A leucine in a loop, with helices close by, lies at the heart of this site on a helix-turn-helix protein from Actinomycetes. The binder is a nanobody, numbered sequentially along its chain. All structures and changes in binding here are computed, and none has been measured.

Target: MVRLPLSPSEVDRGKRLGMALRRGRGARSILDTALAAGISPETLRKIETGRIATPAFPTIAAVADAIGLSLDEVWAEVREPEQRRSA

Starting nanobody: EVQLVESGGGLVQAGESLRLSCAASGSDGPFYEMGWYRQPPGKQREGVAAIHLFRPIEYAESVKGRFAISKANAKNTVYLQMNSLRPEDTAVYYCKVRRKGVDYWGQGTQVTVSS

Folding the sequences together gives this model.
């Protein structure tokens, strides 16, 4: 199977997603957050560090719910920096 | 269900200070936003100060340099320190928090500044 590599912008977006979710998790443990979201702590760690740059939508939704953010609030932090920063 | 308990309002003389507090219960947080709004007599409610999860602390221009918002570490309590109060700061002050896209409001506390 041949798969196209992620573009630089897709890599950066994945890093912003991970940072937003990590900041939303705050002082709560990765274990407790991962359990609440129904994923492994290893998966959450990879998402937060950007090693999984494009998590499945249901995974993003479950993590956002576990940390008390709406999907719109997460997306506001993930959008292209120029658009987000100019607004 | 998030519930907010506000305290610290009252009657003061111009130039004096007050400190408002707002404790959130019914959820452990975190909150996307925690902040203060006010409604002066006969006017529309306006934003005063807000702590955002991802953005810098925000102040209305009319209160910059006089008011300071802060949050208690590891608690869902937000404070508004109001210094150099003026008669135009007279209003009902409301605490607001946002969680999972839903806004929750306090009942309001009256601040009256006499000249």
């Amino acid at each position: 199977m041949v798969r196209l590599p992620l573009s630089p912008s897709e890599v950066d977006r994945g890093k912003r997603l991970g940072m937003a979710l990590r900041r939303g998790r705050g002082a709560r443990s990765i274990l407790d957050t991962a359990l609440a979201a129904g994923i492994s702590p290893e998966t959450l760690r990879k998402i937060e560090t950007g090693r999984i740059a494009t998590p499945a939508f249901p995974t993003i939704a479950a993590v956002a719910d576990a940390i008390g953010l709406s999907l719109d609030e997460v997306w506001a932090e993930v959008r292209e920096p120029e658009q987000r920063r100019s607004a | 269900e998030v519930q907010l308990v506000e305290s610290g309002g009252g009657l003061v003389q111009a130039g004096e200070s007050l400190r408002l507090s707002c404790a959130a219960s019914g959820s452990d947080g975190p909150f996307y936003e925690m902040g203060w709004y006010r409604q002066p007599p006969g006017k529309q409610r306006e934003g005063v100060a807000a702590i955002h999860l991802f953005r810098p602390i925000e102040y209305a221009e009319s209160v910059k340099g006089r008011f300071a918002i802060s949050k208690a570490n590891a608690k869902n309590t937000v404070y508004l320190q109001m210094n150099s109060l003026r008669p135009e700061d007279t209003a009902v002050y409301y605490c607001k928090v946002r969680r999972k896209g839903v806004d929750y409001w306090g009942q309001g506390t009256q601040v009256t500044v006499s000249s």

At the outset, binder Tyr32, Leu53 and Phe54 gather around that leucine, target Leu69. Binder Lys100 forms a salt bridge with target Asp65 and a backbone hydrogen bond with target Gly68. This design is the first lead.

## Phe54 to Arg, Gly101 to Trp

Q: How would you describe the impact of Phe54 to Arg with Gly101 to Trp on binding?

A: Strongly negative, by prediction. Phe54, in CDR2, rests against target Ala20, Arg23, Leu69 and Glu77, while Gly101, in CDR3, grazes target Ser70 and Glu73. The variant cannot be reliably placed on the target. Either the new charge or the added bulk could be responsible.

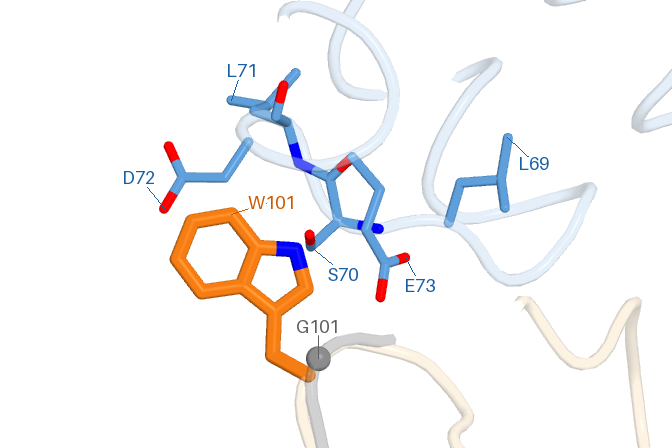
Gly101 to Trp near target Leu69, Ser70 and Glu73, laid onto the earlier pose, with the old side chain gray, the new one orange and target residues blue. In every panel, a dashed line is a polar contact in that particular model; the text counts only contacts that most of the models share.

## Gly101 to Ile

Q: Would Gly101 to Ile disrupt binding?

A: Yes, predicted binding is weaker, and the pose becomes uncertain. Glycine may suit the approach to target Ser70 and Glu73 because it takes little room and allows backbone shapes that branched isoleucine resists.

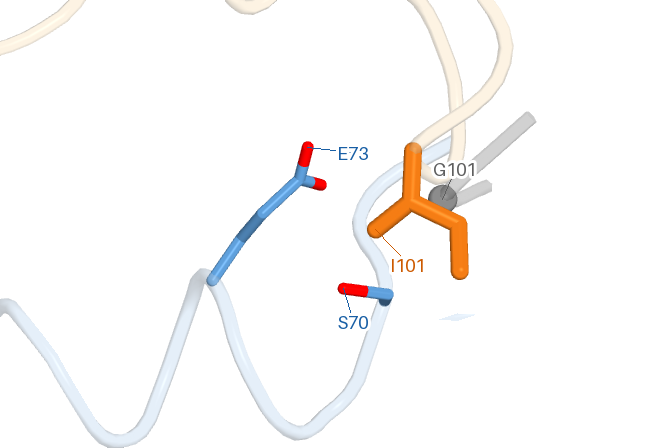
Gly101 to Ile beside target Ser70 and Glu73.

## Phe54 to Ser

Q: Is the Phe54 to Ser variant a poorer binder than the current lead?

A: No, it is predicted to be about equivalent. Serine gives up the ring's contacts with target Ala20 and Leu69, but still touches Arg23 and hydrogen-bonds to Glu77. Binder Pro30, Tyr32 and Arg98 also gain contacts, which may help offset the loss. The lead keeps Phe54.

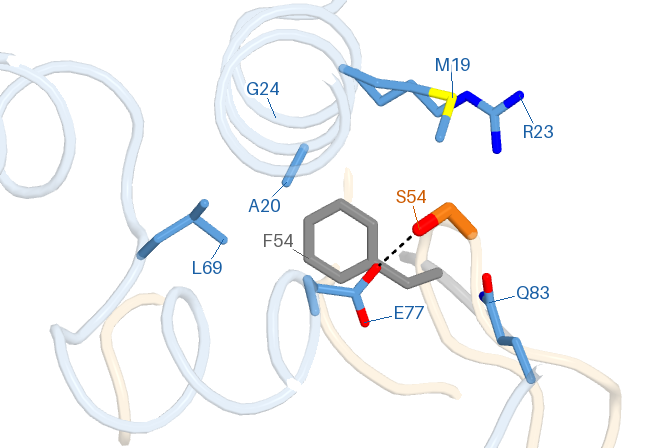
Phe54 to Ser among target Ala20, Arg23, Leu69 and Glu77.

## Tyr32 to His

Q: Does Tyr32 to His impair binding?

A: No, it improves modelled binding, and the variant becomes the current lead. In CDR1, tyrosine lies against target Leu69 and Glu73. Histidine keeps Leu69, touches target Gly24 and hydrogen-bonds to the backbones of Gly24 and Ile67. A smaller, polar ring plausibly suits these backbone groups better.

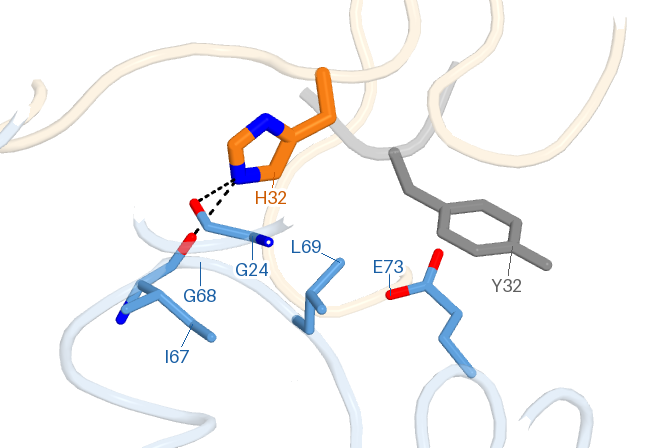
Tyr32 to His near target Gly24, Ile67, Leu69 and Glu73.

## Leu53 to Phe

Q: If we substitute Leu53 to Phe, do we lose affinity?

A: Yes, predicted affinity falls sharply. In the current lead, this CDR2 leucine nestles against target Arg23 and Leu69, and its backbone hydrogen-bonds to Arg23. Phenylalanine leaves no dependable pose, perhaps because its rigid ring fits the space poorly.

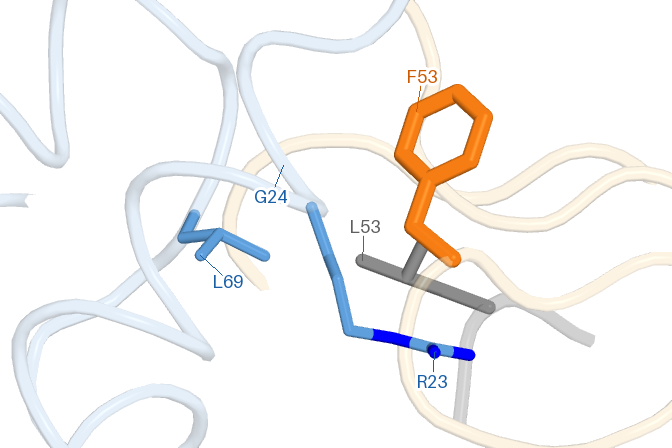
Leu53 to Phe beside target Arg23, Gly24 and Leu69.

## Arg99 to His

Q: What impact does Arg99 to His have on binding?

A: Negligible, the prediction suggests. Both CDR3 side chains touch target Gly68, so arginine seems dispensable. Binder His32 trades its bonds to target Gly24 and Ile67 for contact with Glu73, while binder Gly29 and Pro30 engage target Arg28 and Gly26, respectively. The lead is unchanged.

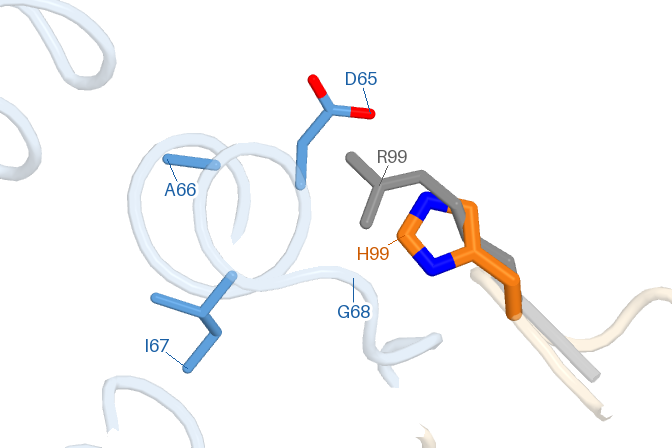
Arg99 to His near target Asp65 and Gly68.

## Leu53 to Ile

Q: Would Leu53 to Ile disrupt binding?

A: Yes, computed binding weakens. The backbone bond to target Arg23 survives, but the close fit against Arg23 and Leu69 is lost, as is binder His32's bond to target Gly24. A new salt bridge from binder Arg55 to target Glu77 evidently does not compensate. Side-chain shape seems to matter, since isoleucine differs only in branching nearer the backbone.

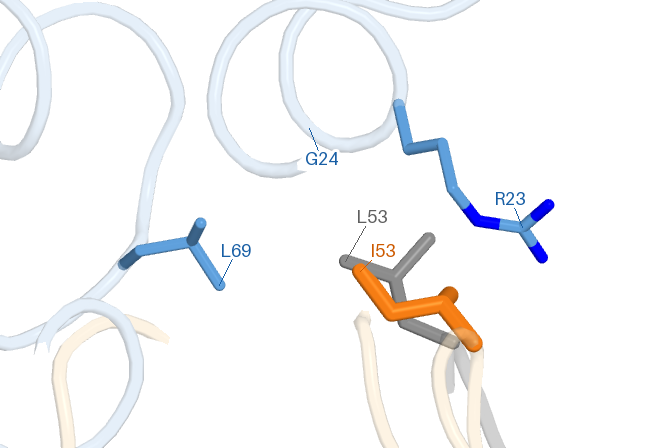
Leu53 to Ile beside target Arg23, Gly24 and Leu69.

## Arg98 to Gln

Q: Is the Arg98 to Gln variant a poorer binder than the current lead?

A: Yes, it is expected to be poorer. The CDR3 arginine only brushes target Glu73, and glutamine makes no lasting contact. The pose shifts: binder Pro30 meets target Gly68 and Leu69, and binder His32 bonds to Glu73 instead of Gly24 and Ile67. Arginine's positive charge may help orient the nanobody.

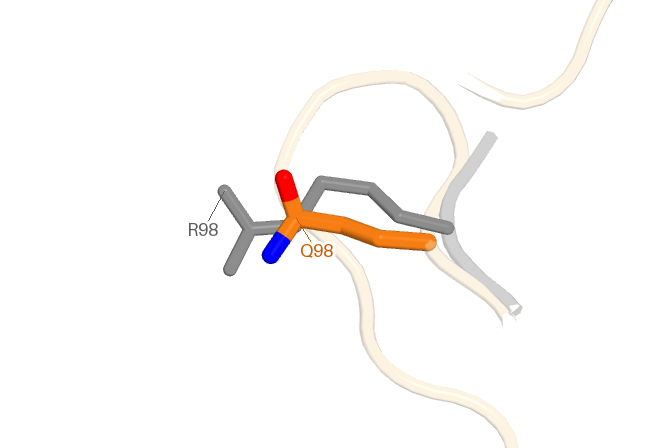
Arg98 to Gln, with the old binder laid onto the new pose and no target residue near enough to draw.

## Phe54 to Leu

Q: Does Phe54 to Leu impair binding?

A: Yes, modelled binding is badly impaired, and no reliable pose emerges. Leucine may reproduce neither the ring's fit against target Ala20, Arg23, Leu69 and Glu77 nor the hydrogen bonding that serine offered in the starting design.

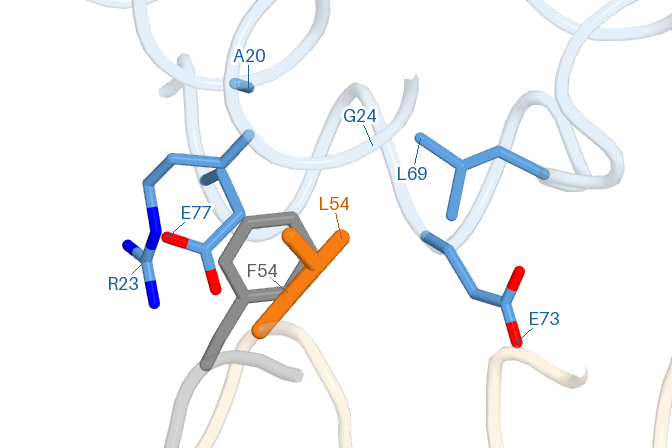
Phe54 to Leu among target Ala20, Arg23, Leu69 and Glu77.

## Leu53 to Ile, Arg98 to Phe

Q: If we combine Leu53 to Ile with Arg98 to Phe, do we lose affinity?

A: Yes, predicted affinity drops steeply, and placement is uncertain. Isoleucine alone already loosens the fit against target Arg23 and Leu69. Removing the positive charge near target Glu73 may compound that loss.

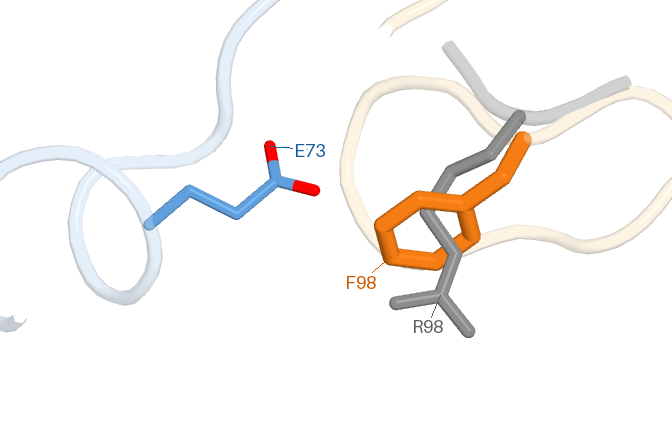
Arg98 to Phe near target Glu73, laid onto the earlier pose.

## Phe54 to Tyr, Arg99 to Val

Q: How would you describe the impact of Phe54 to Tyr with Arg99 to Val?

A: Very negative for predicted binding, with no trustworthy pose. Tyrosine adds a hydroxyl that may not fit near target Ala20 and Leu69, and valine puts a short, branched side chain at the contact with target Gly68. Their effects cannot be separated.

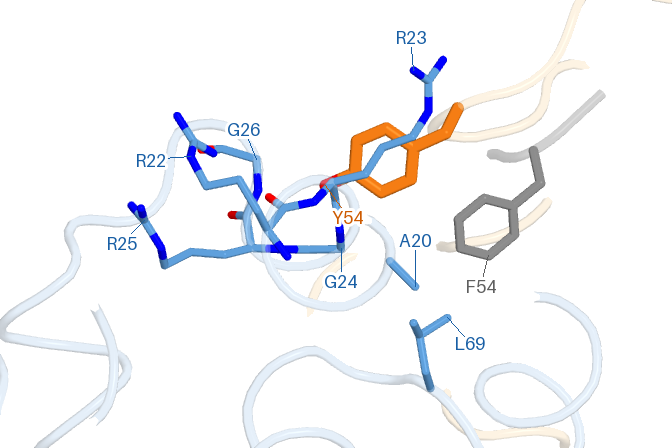
Phe54 to Tyr near target Ala20, Arg23 and Leu69, laid onto the earlier pose.

## Asp28 to Ser, Arg99 to Tyr

Q: Would Asp28 to Ser with Arg99 to Tyr disrupt binding?

A: No, the pair enhances predicted binding, and both substitutions enter the current lead. Serine, in CDR1, skims target Arg28 as aspartate did, and tyrosine keeps the contact with target Gly68. Binder Pro30 reaches target Gly26, and binder His32 exchanges Gly24 and Ile67 for Glu73. Similar changes accompanied Arg99 to His without benefit, so the contacts do not explain the gain, and neither substitution can take sole credit.

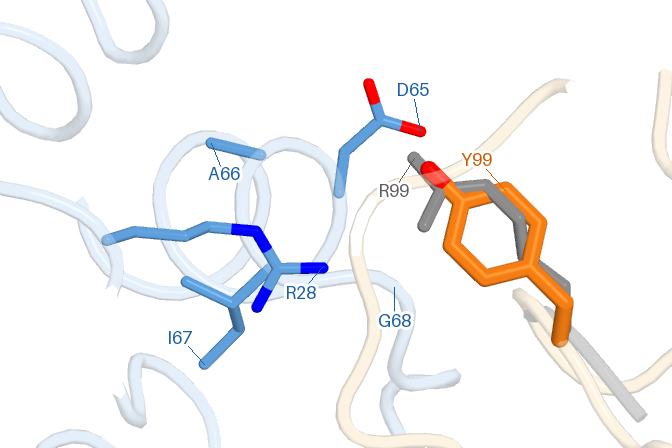
Arg99 to Tyr near target Arg28, Asp65 and Gly68.

## Leu53 to Ile, Gly101 to Arg

Q: Is the variant with Leu53 to Ile and Gly101 to Arg a poorer binder than the current lead?

A: Yes, far poorer by prediction, with its position unresolved. Isoleucine replaces the leucine fitted against target Arg23 and Leu69, while arginine adds bulk and charge beside target Ser70 and Glu73. Either could contribute.

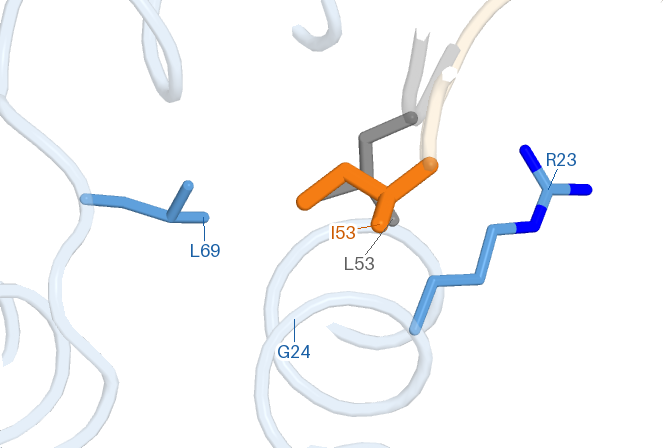
Leu53 to Ile near target Arg23, Gly24 and Leu69.

## Gly29 to Ala, Phe54 to Ala

Q: Does Gly29 to Ala with Phe54 to Ala impair binding?

A: Yes, computed binding suffers severely, and no clear pose remains. Gly29, in CDR1, makes a backbone hydrogen bond to target Arg28, which alanine could in principle keep. Ala54 lacks both the ring that covers target Leu69 and a hydroxyl for Glu77, making it a plausible but unproven cause.

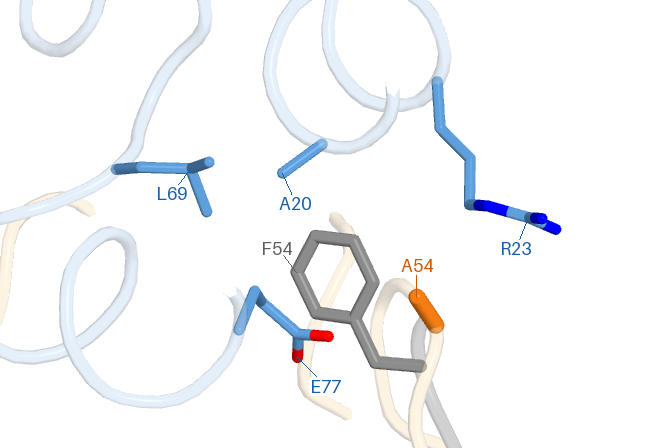
Phe54 to Ala among target Ala20, Arg23, Leu69 and Glu77.

## Gly101 to Arg

Q: If we make Gly101 to Arg alone, do we lose affinity?

A: Yes, expected affinity falls a long way, and the nanobody cannot be placed with confidence. Although arginine could pair with target Glu73, limited room or a need for backbone flexibility probably matters more. This substitution suffices for a large loss even with Leu53 intact.

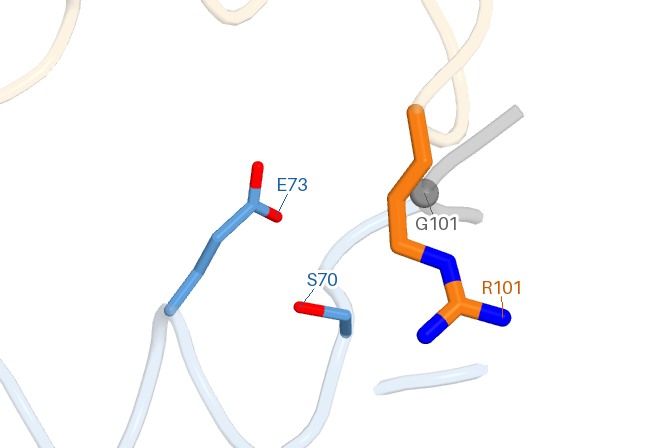
Gly101 to Arg beside target Ser70 and Glu73.

## Gly29 to Tyr

Q: How would you describe the impact of Gly29 to Tyr on binding?

A: Positive, by prediction, and the variant becomes the current lead. Glycine offers a backbone bond to target Arg28. Tyrosine instead lies against target Arg25, Arg28, Ala66 and Ile67 and hydrogen-bonds to Thr33. Its ring probably fills unused space along nonpolar surfaces while its hydroxyl finds a polar partner.

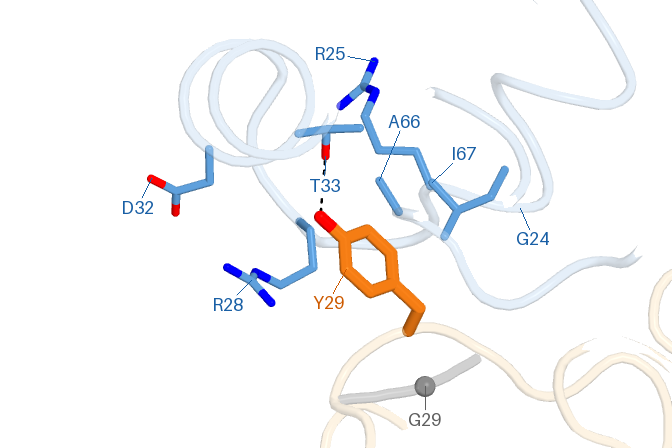
Gly29 to Tyr among target Arg25, Arg28, Thr33, Ala66 and Ile67.

## What the target wants

The best design carries Asp28 to Ser, Gly29 to Tyr, Tyr32 to His and Arg99 to Tyr. It is predicted to bind far better than the start, with a confidently modelled interface.

Final nanobody: EVQLVESGGGLVQAGESLRLSCAASGSSYPFHEMGWYRQPPGKQREGVAAIHLFRPIEYAESVKGRFAISKANAKNTVYLQMNSLRPEDTAVYYCKVRYKGVDYWGQGTQVTVSS

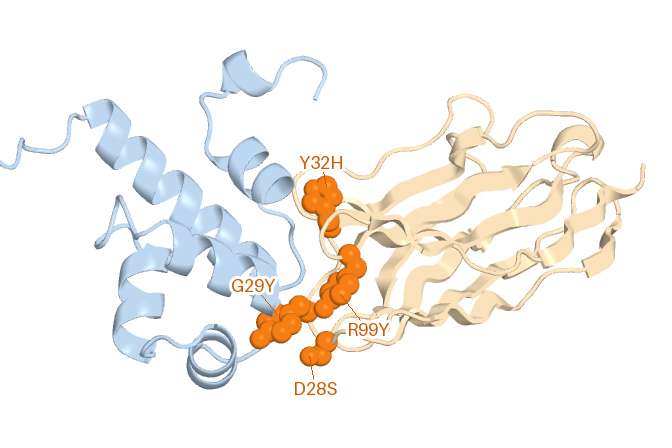
The final complex, with the target pale blue, the binder pale orange and side chains that differ from the start as orange spheres.

The predictions favor surrounding target Leu69 with binder His32, Leu53 and Phe54, and filling the patch beside target Ile67 with Tyr29, a ring that can also hydrogen-bond. Serine is a tolerated alternative at 54, though tried only in the starting design. Ser28 and Tyr99 are favored as a pair, meeting target Arg28 and Gly68, respectively. Binder Arg55 and Lys100 supply positive charges for target Glu77 and Asp65, although neither was varied.

The predictions argue against replacing binder Gly101 with bulky residues, removing the charge of Arg98, or making seemingly mild hydrophobic swaps: Leu53 to Ile or Phe, and Phe54 to Leu.